The target was a DUF3349 domain-containing protein from Pseudomonadota.

Target sequence: MSDSSAGHRLAAIALLQVFPSRQHVPWLTDRLDPELEKPFIGYQAAMALLQAVRSLPSADCELLKSEIARAHELASRNPHDPPRIAALEYALQELKVKCG

Starting antibody Fv, numbered sequentially along each chain: VH: EVQLQQSGPELVQPGASVKISCKTSGYFKSIPVVHWVKQSHGKSLEWIGGIVPSNGIASYKQSFKDKATLTVDKSSSTAYMELNSLTSEDSAVYYCATNALAYWGQGTLVTVSA VL: DILLTQSPAILSVSPGERVSFSCRASQSVSSYLHWFQQRINGSPRLLIEYASRLQSGIPSRFSGSGSGTDFTLTINSVESEDIADYYCQQDRSSPYTFGSGTKLEIK

This is the structural model for those sequences.
Amino acid sequence: MSDSSAGHRLAAIALLQVFPSRQHVPWLTDRLDPELEKPFIGYQAAMALLQAVRSLPSADCELLKSEIARAHELASRNPHDPPRIAALEYALQELKVKCG
Amino acid sequence: EVQLQQSGPELVQPGASVKISCKTSGYFKSIPVVHWVKQSHGKSLEWIGGIVPSNGIASYKQSFKDKATLTVDKSSSTAYMELNSLTSEDSAVYYCATNALAYWGQGTLVTVSA
Amino acid sequence: DILLTQSPAILSVSPGERVSFSCRASQSVSSYLHWFQQRINGSPRLLIEYASRLQSGIPSRFSGSGSGTDFTLTINSVESEDIADYYCQQDRSSPYTFGSGTKLEIK
């Protein structure tokens, strides 16, 4: 999955924005690493993480907390890309409401 | 560059609690995650958990979920870890670290008297 | 949990020798493998991030290689200041884990 083309990765992200899946949360998080992923794809992955926060059950809260914190740390390696960081901050805000 | 200053050593009795502080230099809002790490004498390092200072979300290694509580105080740029119900197994040096473990505090020795 | 196995537990070498530290992960961590040095009574110090990226301020005699599950830290000419414990660490999967360490001794 991580070795697929940018088009394939973007298509997978688009699907996960509609049908969030617990097993793909770590893969989405990896897209927030500026060493590994292009900014536009990273932004779309942050939006997919937000949809995962909104729709995955409370049983997934510990996974979501750890992975979105990891995404936040990865994205912060490039502080000059505000839309990606802003999307993650919004996801963190919704996560706090959902999972405390 | 971030500098992390931890509170001093603690000598405590079994069953007590301790709260370790980690004061950060510079702009606390630019710190994405503060991590906490345990090192028992003669043993490797063990990740306890991490906290996001901007909103207080914390995640824990499962074995520490009922042992450790992570908090932050934005106004003083300080992260905290509270350890409860202390036993001799909790005797260790505890570190805070940030920026994907690039910056580390000096460590806080906690000794639980037998 | 991802187990990181470091070998050997102790390396004993003479100054100027080349030394290599091994770290093997129980499952792939991609490039999310990092190397730390800890001198006696000191805090851990990040040497190498992303398997091979040398941190600023770290001497060029240190290098790292590998991806996936097999990783190596190398000192191409050991100096007396390199006496320390060396740890690998992964942050690909929670909980983040450290290897058991390799102690470097200078004869």

All structures and binding effects here were computed rather than measured, and should be read as predictions.

In the model, heavy V52A appeared to compromise binding severely. Heavy Val52, in CDR-H2, had rested against Ala69 and Leu92, both on target helices. With alanine there, the variant could not be placed reliably on the target. Removing the valine's methyl groups probably left this nonpolar patch poorly covered. The starting design remained the baseline.

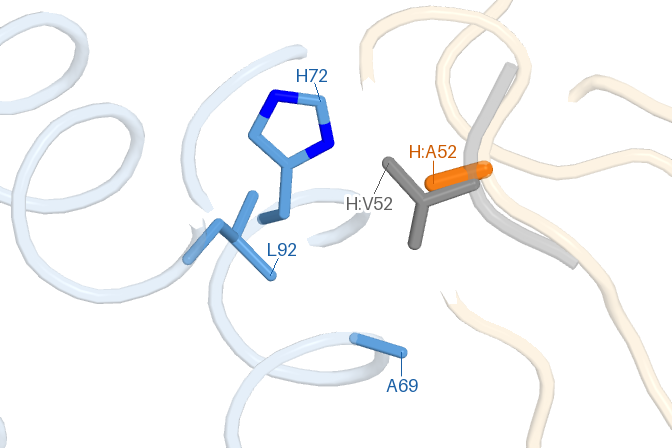
Heavy V52A laid onto the baseline pose near target Ala69, His72 and Leu92, with the old side chain gray, the new one orange and target residues blue. Only one of the repeated predictions is pictured each time, with dashes for its possible hydrogen bonds; the text goes by what most predictions agree on, which may be fewer bonds.

The predicted consequence of light S94I was much weaker binding, and it was dropped. Light Ser94, in CDR-L3, had only grazed target Ser66, whereas isoleucine packed against it. Heavy Ile57 replaced heavy Val52 against target Leu92, and heavy Ser59 and Lys65 lost their packing on target Lys65 and Glu62, respectively. The bulkier side chain may have gained its local contact at the expense of the heavy chain's fit.

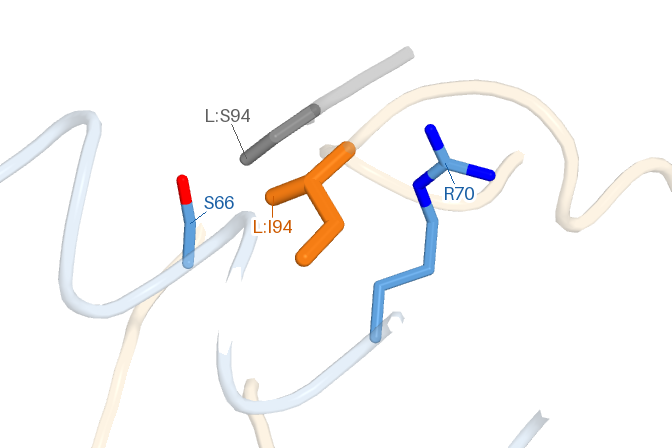
Light S94I beside target Ser66 and Arg70.

Light Y32M and S94R were tried together, and computed affinity worsened sharply. Light Tyr32, in CDR-L1, had packed against and hydrogen-bonded to target Asp33; methionine, lacking the hydroxyl, merely brushed target Asp33 and Leu74. Light Arg94 bonded to the backbone of target Ser66 and lay against target Arg70, while light Asp91 gained a salt bridge to target Arg77. Heavy-chain packing, however, changed just as it had with S94I. Either substitution could have been responsible, and neither was kept.

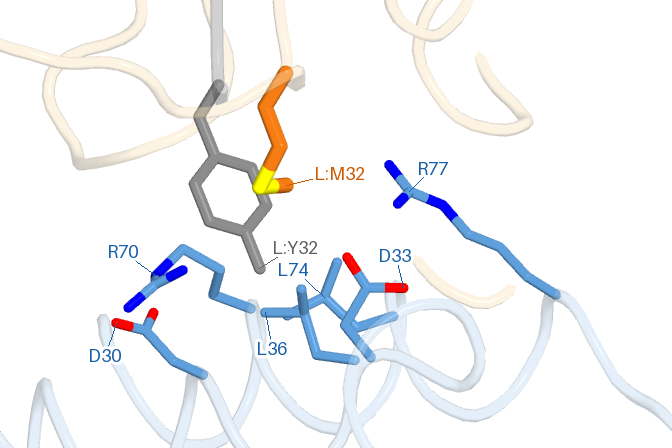
Light Y32M among target Asp30, Asp33, Arg70 and Leu74.

Following heavy N99G, the binder was expected to hold the target less tightly, so the baseline stood. Asparagine and glycine at this CDR-H3 position both made only glancing contact with target Glu73, leaving the loss unexplained by contacts. Glycine may have loosened the loop next to heavy Ala100, whose backbone bonded to that glutamate.

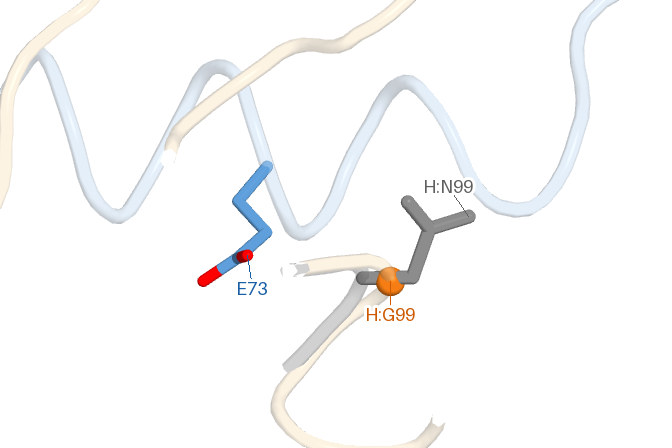
Heavy N99G near target Glu73.

The heavy A100V and light D91V substitutions together greatly reduced predicted affinity and were discarded. Heavy Ala100 had fitted closely against target Glu73 while making its backbone hydrogen bond, and light Asp91, in CDR-L3, had scarcely reached target Arg70. No dependable complex emerged for the variant. A branched side chain at heavy position 100 might have crowded the glutamate, but its effect could not be separated from that of the light-chain change.

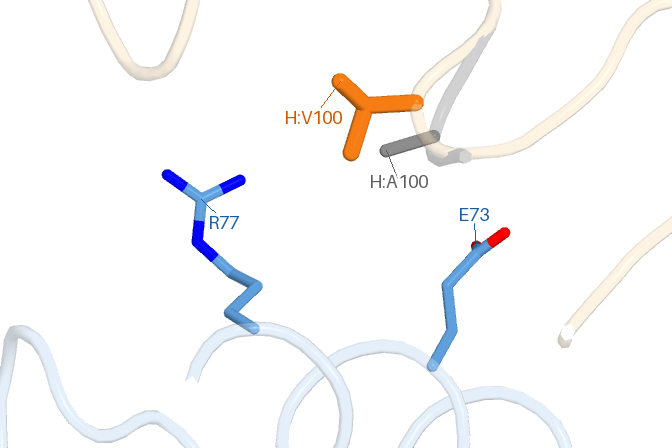
Heavy A100V laid onto the baseline pose, with target Glu73 and Arg77.

As for light Y50G with light D91K, modelled binding suffered badly, and the baseline was unchanged. Light Tyr50, in CDR-L2, had lain against target Arg77, and the variant's binding geometry was too uncertain to interpret. Glycine removed an aromatic surface well suited to arginine, while lysine put a positive charge at a position near target Arg70. Either was a plausible liability.

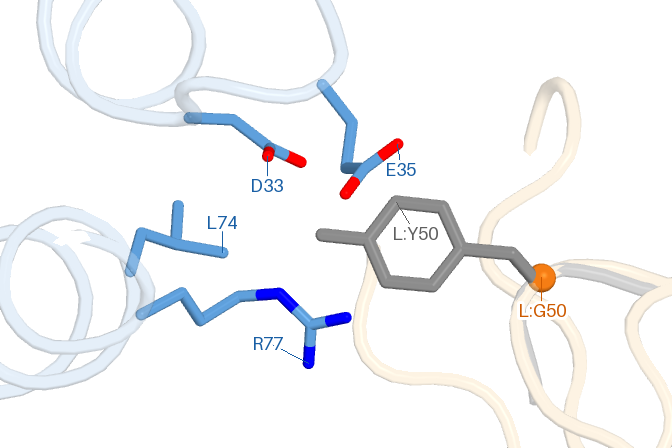
Light Y50G laid onto the baseline pose, with target Asp33, Glu35, Leu74 and Arg77.

By the calculations, heavy I57V with light S30R appeared to boost binding. In CDR-H2, the shorter valine stayed against target Lys65 and Lys96 but exchanged target Leu95 for Leu92. Heavy Gly56 took over a backbone hydrogen bond to target Lys96 from heavy Asn55, which also lost its bond to the backbone of target Leu92. In CDR-L1, light Ser30 had lacked a consistent partner, whereas arginine formed a salt bridge with target Asp30, despite the nearby positive charge of target Arg31. Light Tyr32 stopped packing on target Asp33 but kept its hydrogen bond. The gain could have come from the repacking, the ion pair or both, and this variant became the baseline.

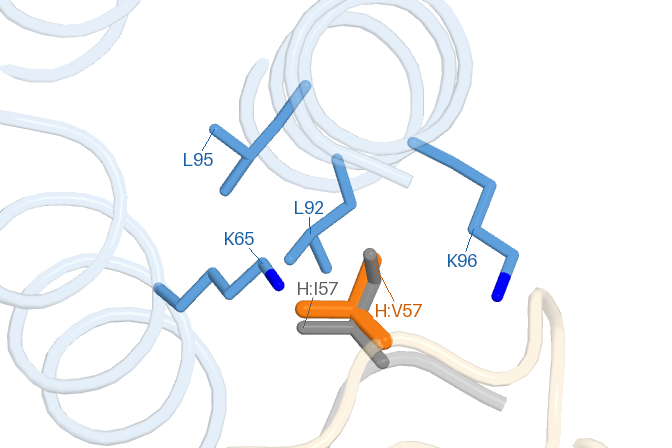
Heavy I57V among target Lys65, Leu92, Leu95 and Lys96.

The computed result of light D91T was essentially preserved binding. In the new baseline, light Asp91 sat near the like charge of target Glu73; threonine removed that charge and only skimmed target Arg70. The carboxylate thus seemed to be neither much help nor much burden, and the substitution was not carried forward.

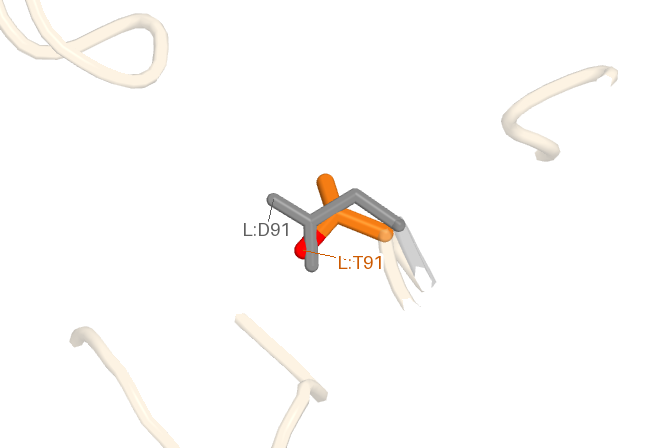
Light D91T, with no target residue close enough to be drawn.

With light Y32N introduced, predicted affinity worsened considerably. Asparagine lost the tyrosine's hydrogen bond to target Asp33 and made only faint contact with target Asp30 and Arg70. The binder shifted, losing the bond from heavy Gly56 to target Lys96, the packing of heavy Ala100 on target Glu73 and that of light Tyr50 on target Arg77. Polarity without the tyrosine's reach was apparently insufficient, and tyrosine was retained.

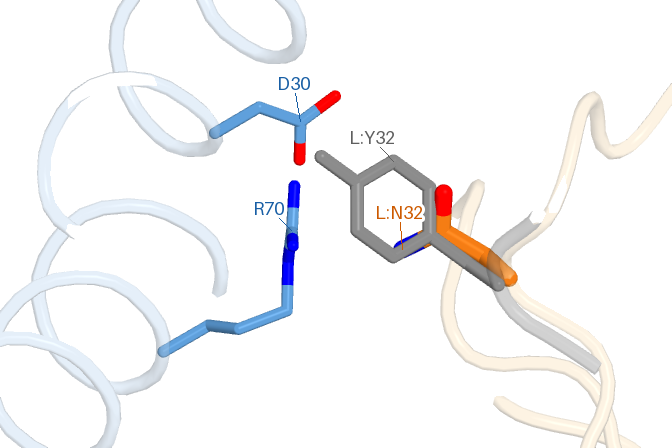
Light Y32N near target Asp30 and Arg70, with the old binder laid onto the new pose.

After heavy H35K and light Y32R, the binder was predicted to bind far less tightly. Heavy His35, in CDR-H1, had packed against and hydrogen-bonded to target Glu73; lysine formed a salt bridge there instead. Light Arg32 gave up target Asp33 for salt bridges to target Asp30 and Glu67, a bond to the backbone of target Pro26 and packing on target Arg70. Both new positive charges, however, lay near that arginine.

The pose moved, and although heavy Asn55 and Asn99 gained hydrogen bonds, heavy Pro32, Ser54 and Gly56 lost theirs to target His72, Glu89 and Lys96. The added ion pairs seemingly could not offset the repulsion and displacement. Neither substitution was kept.

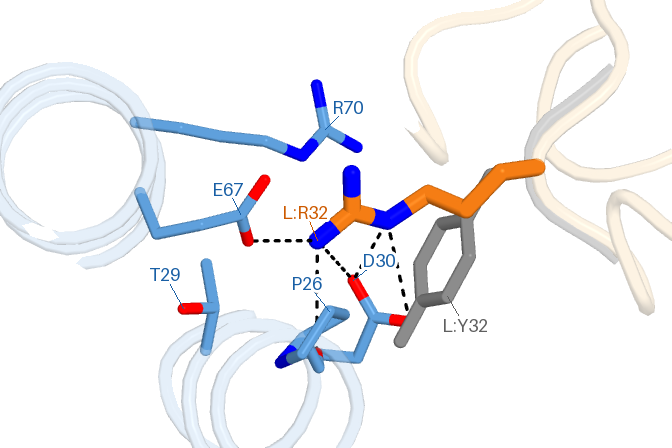
Light Y32R near target Pro26, Asp30, Glu67 and Arg70, with the old binder laid onto the new pose.

The light Y50R substitution was roughly neutral for modelled affinity. Like tyrosine, arginine packed against target Arg77, and it added salt bridges to Asp33 and Glu35 in a target loop. Light Glu49 also paired with target Arg77, and the backbone bond to target Lys96 passed from heavy Gly56 back to heavy Asn55. Repulsion between the adjacent arginines, together with the cost of stripping water from charged groups, may have cancelled the gains. The baseline kept its tyrosine.

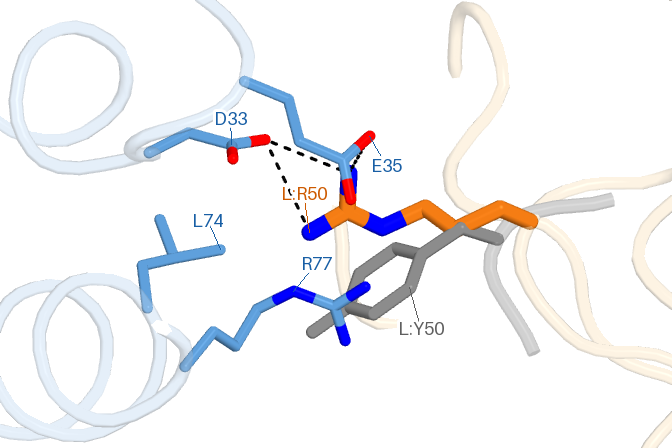
Light Y50R among target Asp33, Glu35, Leu74 and Arg77.

In the case of light R92E, predicted binding suffered greatly. Light Arg92, in CDR-L3, had formed a salt bridge with target Asp30 while lying close to target Arg70. Glutamate might in principle have suited the latter, but the model found no convincing arrangement for the complex. This suggested that complementing the aspartate mattered more here, and the charge reversal was rejected.

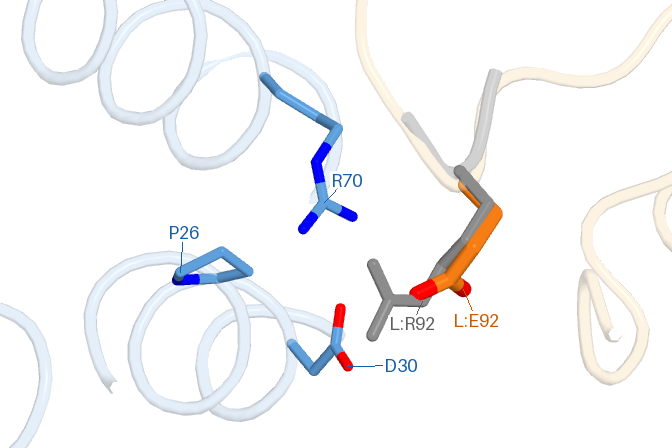
Light R92E laid onto the baseline pose, with target Pro26, Asp30 and Arg70.

According to the model, light R30Y appeared to compromise binding heavily, and it was set aside. The salt bridge to target Asp30 disappeared, and tyrosine found no lasting partner. The binder also moved, breaking the links from light Tyr32 to target Asp33, heavy Gly56 to target Lys96 and heavy Lys65 to target Glu62. Trouble accommodating the rigid ring could have mattered as much as the missing charge, or more.

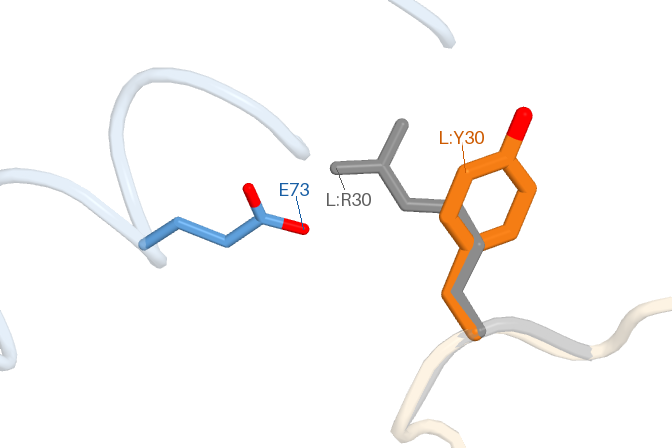
Light R30Y with target Glu73, the old binder laid onto the new pose.

The predicted consequence of heavy N55A was stronger binding. Heavy Asn55, in CDR-H2, had already lost its hydrogen bonds to the target in this baseline and simply leaned on target Leu92. Alanine did the same, so the contacts alone did not explain the improvement. A methyl group plausibly suited the leucine better than an amide that shed water without bonding to the target. This variant became the baseline.

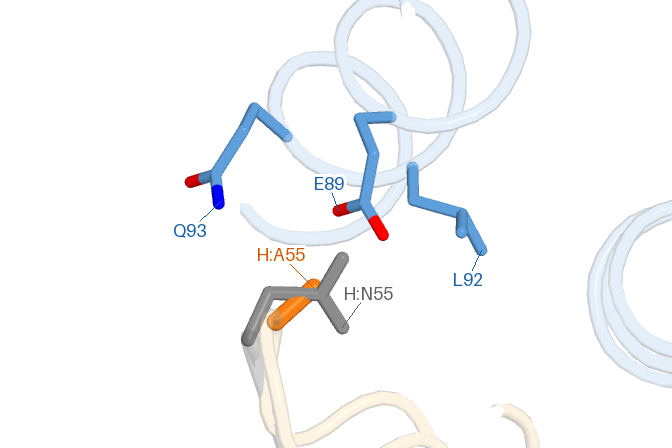
Heavy N55A beside target Glu89, Leu92 and Gln93.

Light R92Y and Y96L were introduced together, and computed affinity worsened steeply. Light Arg92 had by then both a salt bridge to target Asp30 and a backbone hydrogen bond to target Arg70, but tyrosine hardly met either residue. Also in CDR-L3, leucine failed to reproduce the packing of light Tyr96 on target Arg70. A new hydrogen bond from light Tyr50 to target Arg77 evidently did not compensate, and the pair was dropped.

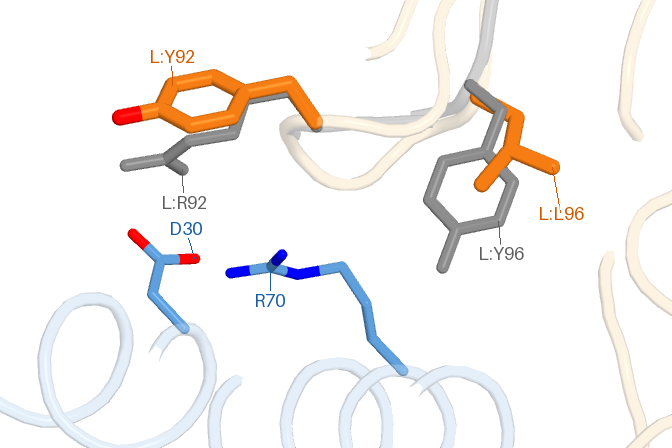
Light R92Y and Y96L near target Asp30 and Arg70.

Following light R92Y alone, the binder was expected to bind less tightly than the baseline, which again stood. The backbone hydrogen bond to target Arg70 survived, but the salt bridge to target Asp30 did not, which probably accounted for the loss. The penalty was milder than with Y96L included, implying that the light Tyr96 ring helped hold this loop against target Arg70, at least once light Arg92 was gone.

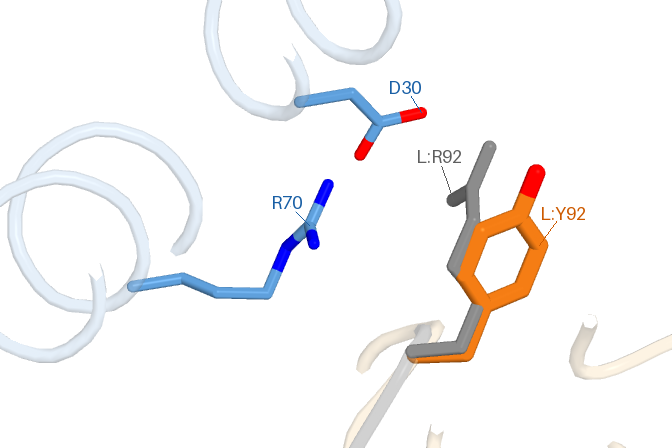
Light R92Y near target Asp30 and Arg70.

The heavy V33I substitution was about neutral with respect to predicted affinity. At this CDR-H1 position, isoleucine covered target Ala69 and Glu73 as valine had, while heavy His35 lost its packing on the glutamate. The site seemed to have room for an extra carbon but offered no net reward for it, so valine stayed.

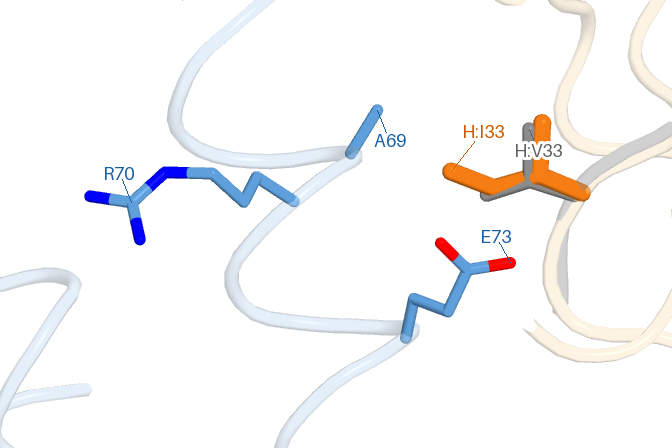
Heavy V33I beside target Ala69, Arg70 and Glu73.

As for light R30N with light D91S, modelled binding was largely unaffected. Asparagine reduced the salt bridge with target Asp30 to a slight touch, but also removed a positive charge near target Arg31. Serine removed a negative charge near target Glu73 and just brushed target Arg70. Relief of these repulsions may have balanced the lost attraction. The ion pair was dispensable in this combination, suggesting that R30Y had suffered from more than loss of charge. Neither substitution was adopted.

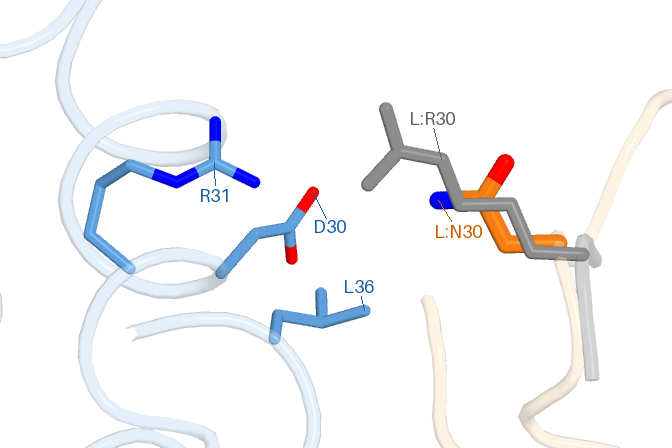
Light R30N near target Asp30, Arg31 and Leu36.

The best design overall carried heavy N55A, heavy I57V and light S30R. It was predicted to bind far better than the starting design, and its interface was modelled with confidence.

Final sequence: VH: EVQLQQSGPELVQPGASVKISCKTSGYFKSIPVVHWVKQSHGKSLEWIGGIVPSAGVASYKQSFKDKATLTVDKSSSTAYMELNSLTSEDSAVYYCATNALAYWGQGTLVTVSA VL: DILLTQSPAILSVSPGERVSFSCRASQSVRSYLHWFQQRINGSPRLLIEYASRLQSGIPSRFSGSGSGTDFTLTINSVESEDIADYYCQQDRSSPYTFGSGTKLEIK

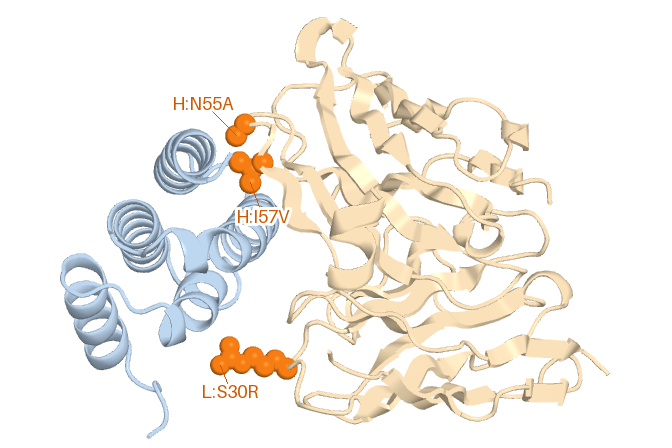
The whole final complex, with the target pale blue, the binder pale orange and side chains that differ from the start as orange spheres.

Taken together, the predictions favored compact, nonpolar heavy-chain side chains against the target's helices. Heavy Val52, Ala55 and Val57 gathered around target Leu92, with alanine too small at position 52 but preferred to asparagine at 55. Target Glu73 was held by heavy His35, the backbone of heavy Ala100 and either valine or isoleucine at heavy position 33. Heavy Pro32, Ser54 and Gly56 supplied further hydrogen bonds, though none was varied.

On the light chain, the predictions favored arginine at 92 for target Asp30, tyrosine at 32 for target Asp33 and probably tyrosine at 96 for target Arg70. Light position 50 accepted tyrosine or arginine against target Arg77, and position 91 accepted small polar residues. Arginine suited light position 30, although its benefit was never separated from that of heavy I57V, and asparagine served about as well alongside light D91S.

The models argued against glycine at heavy 99, tyrosine at light 30, bulky side chains at light 94, and removing or reversing the charge at light 92. Extra contacts and salt bridges did not by themselves raise predicted affinity, and every variant that shifted the binder's pose fared much worse.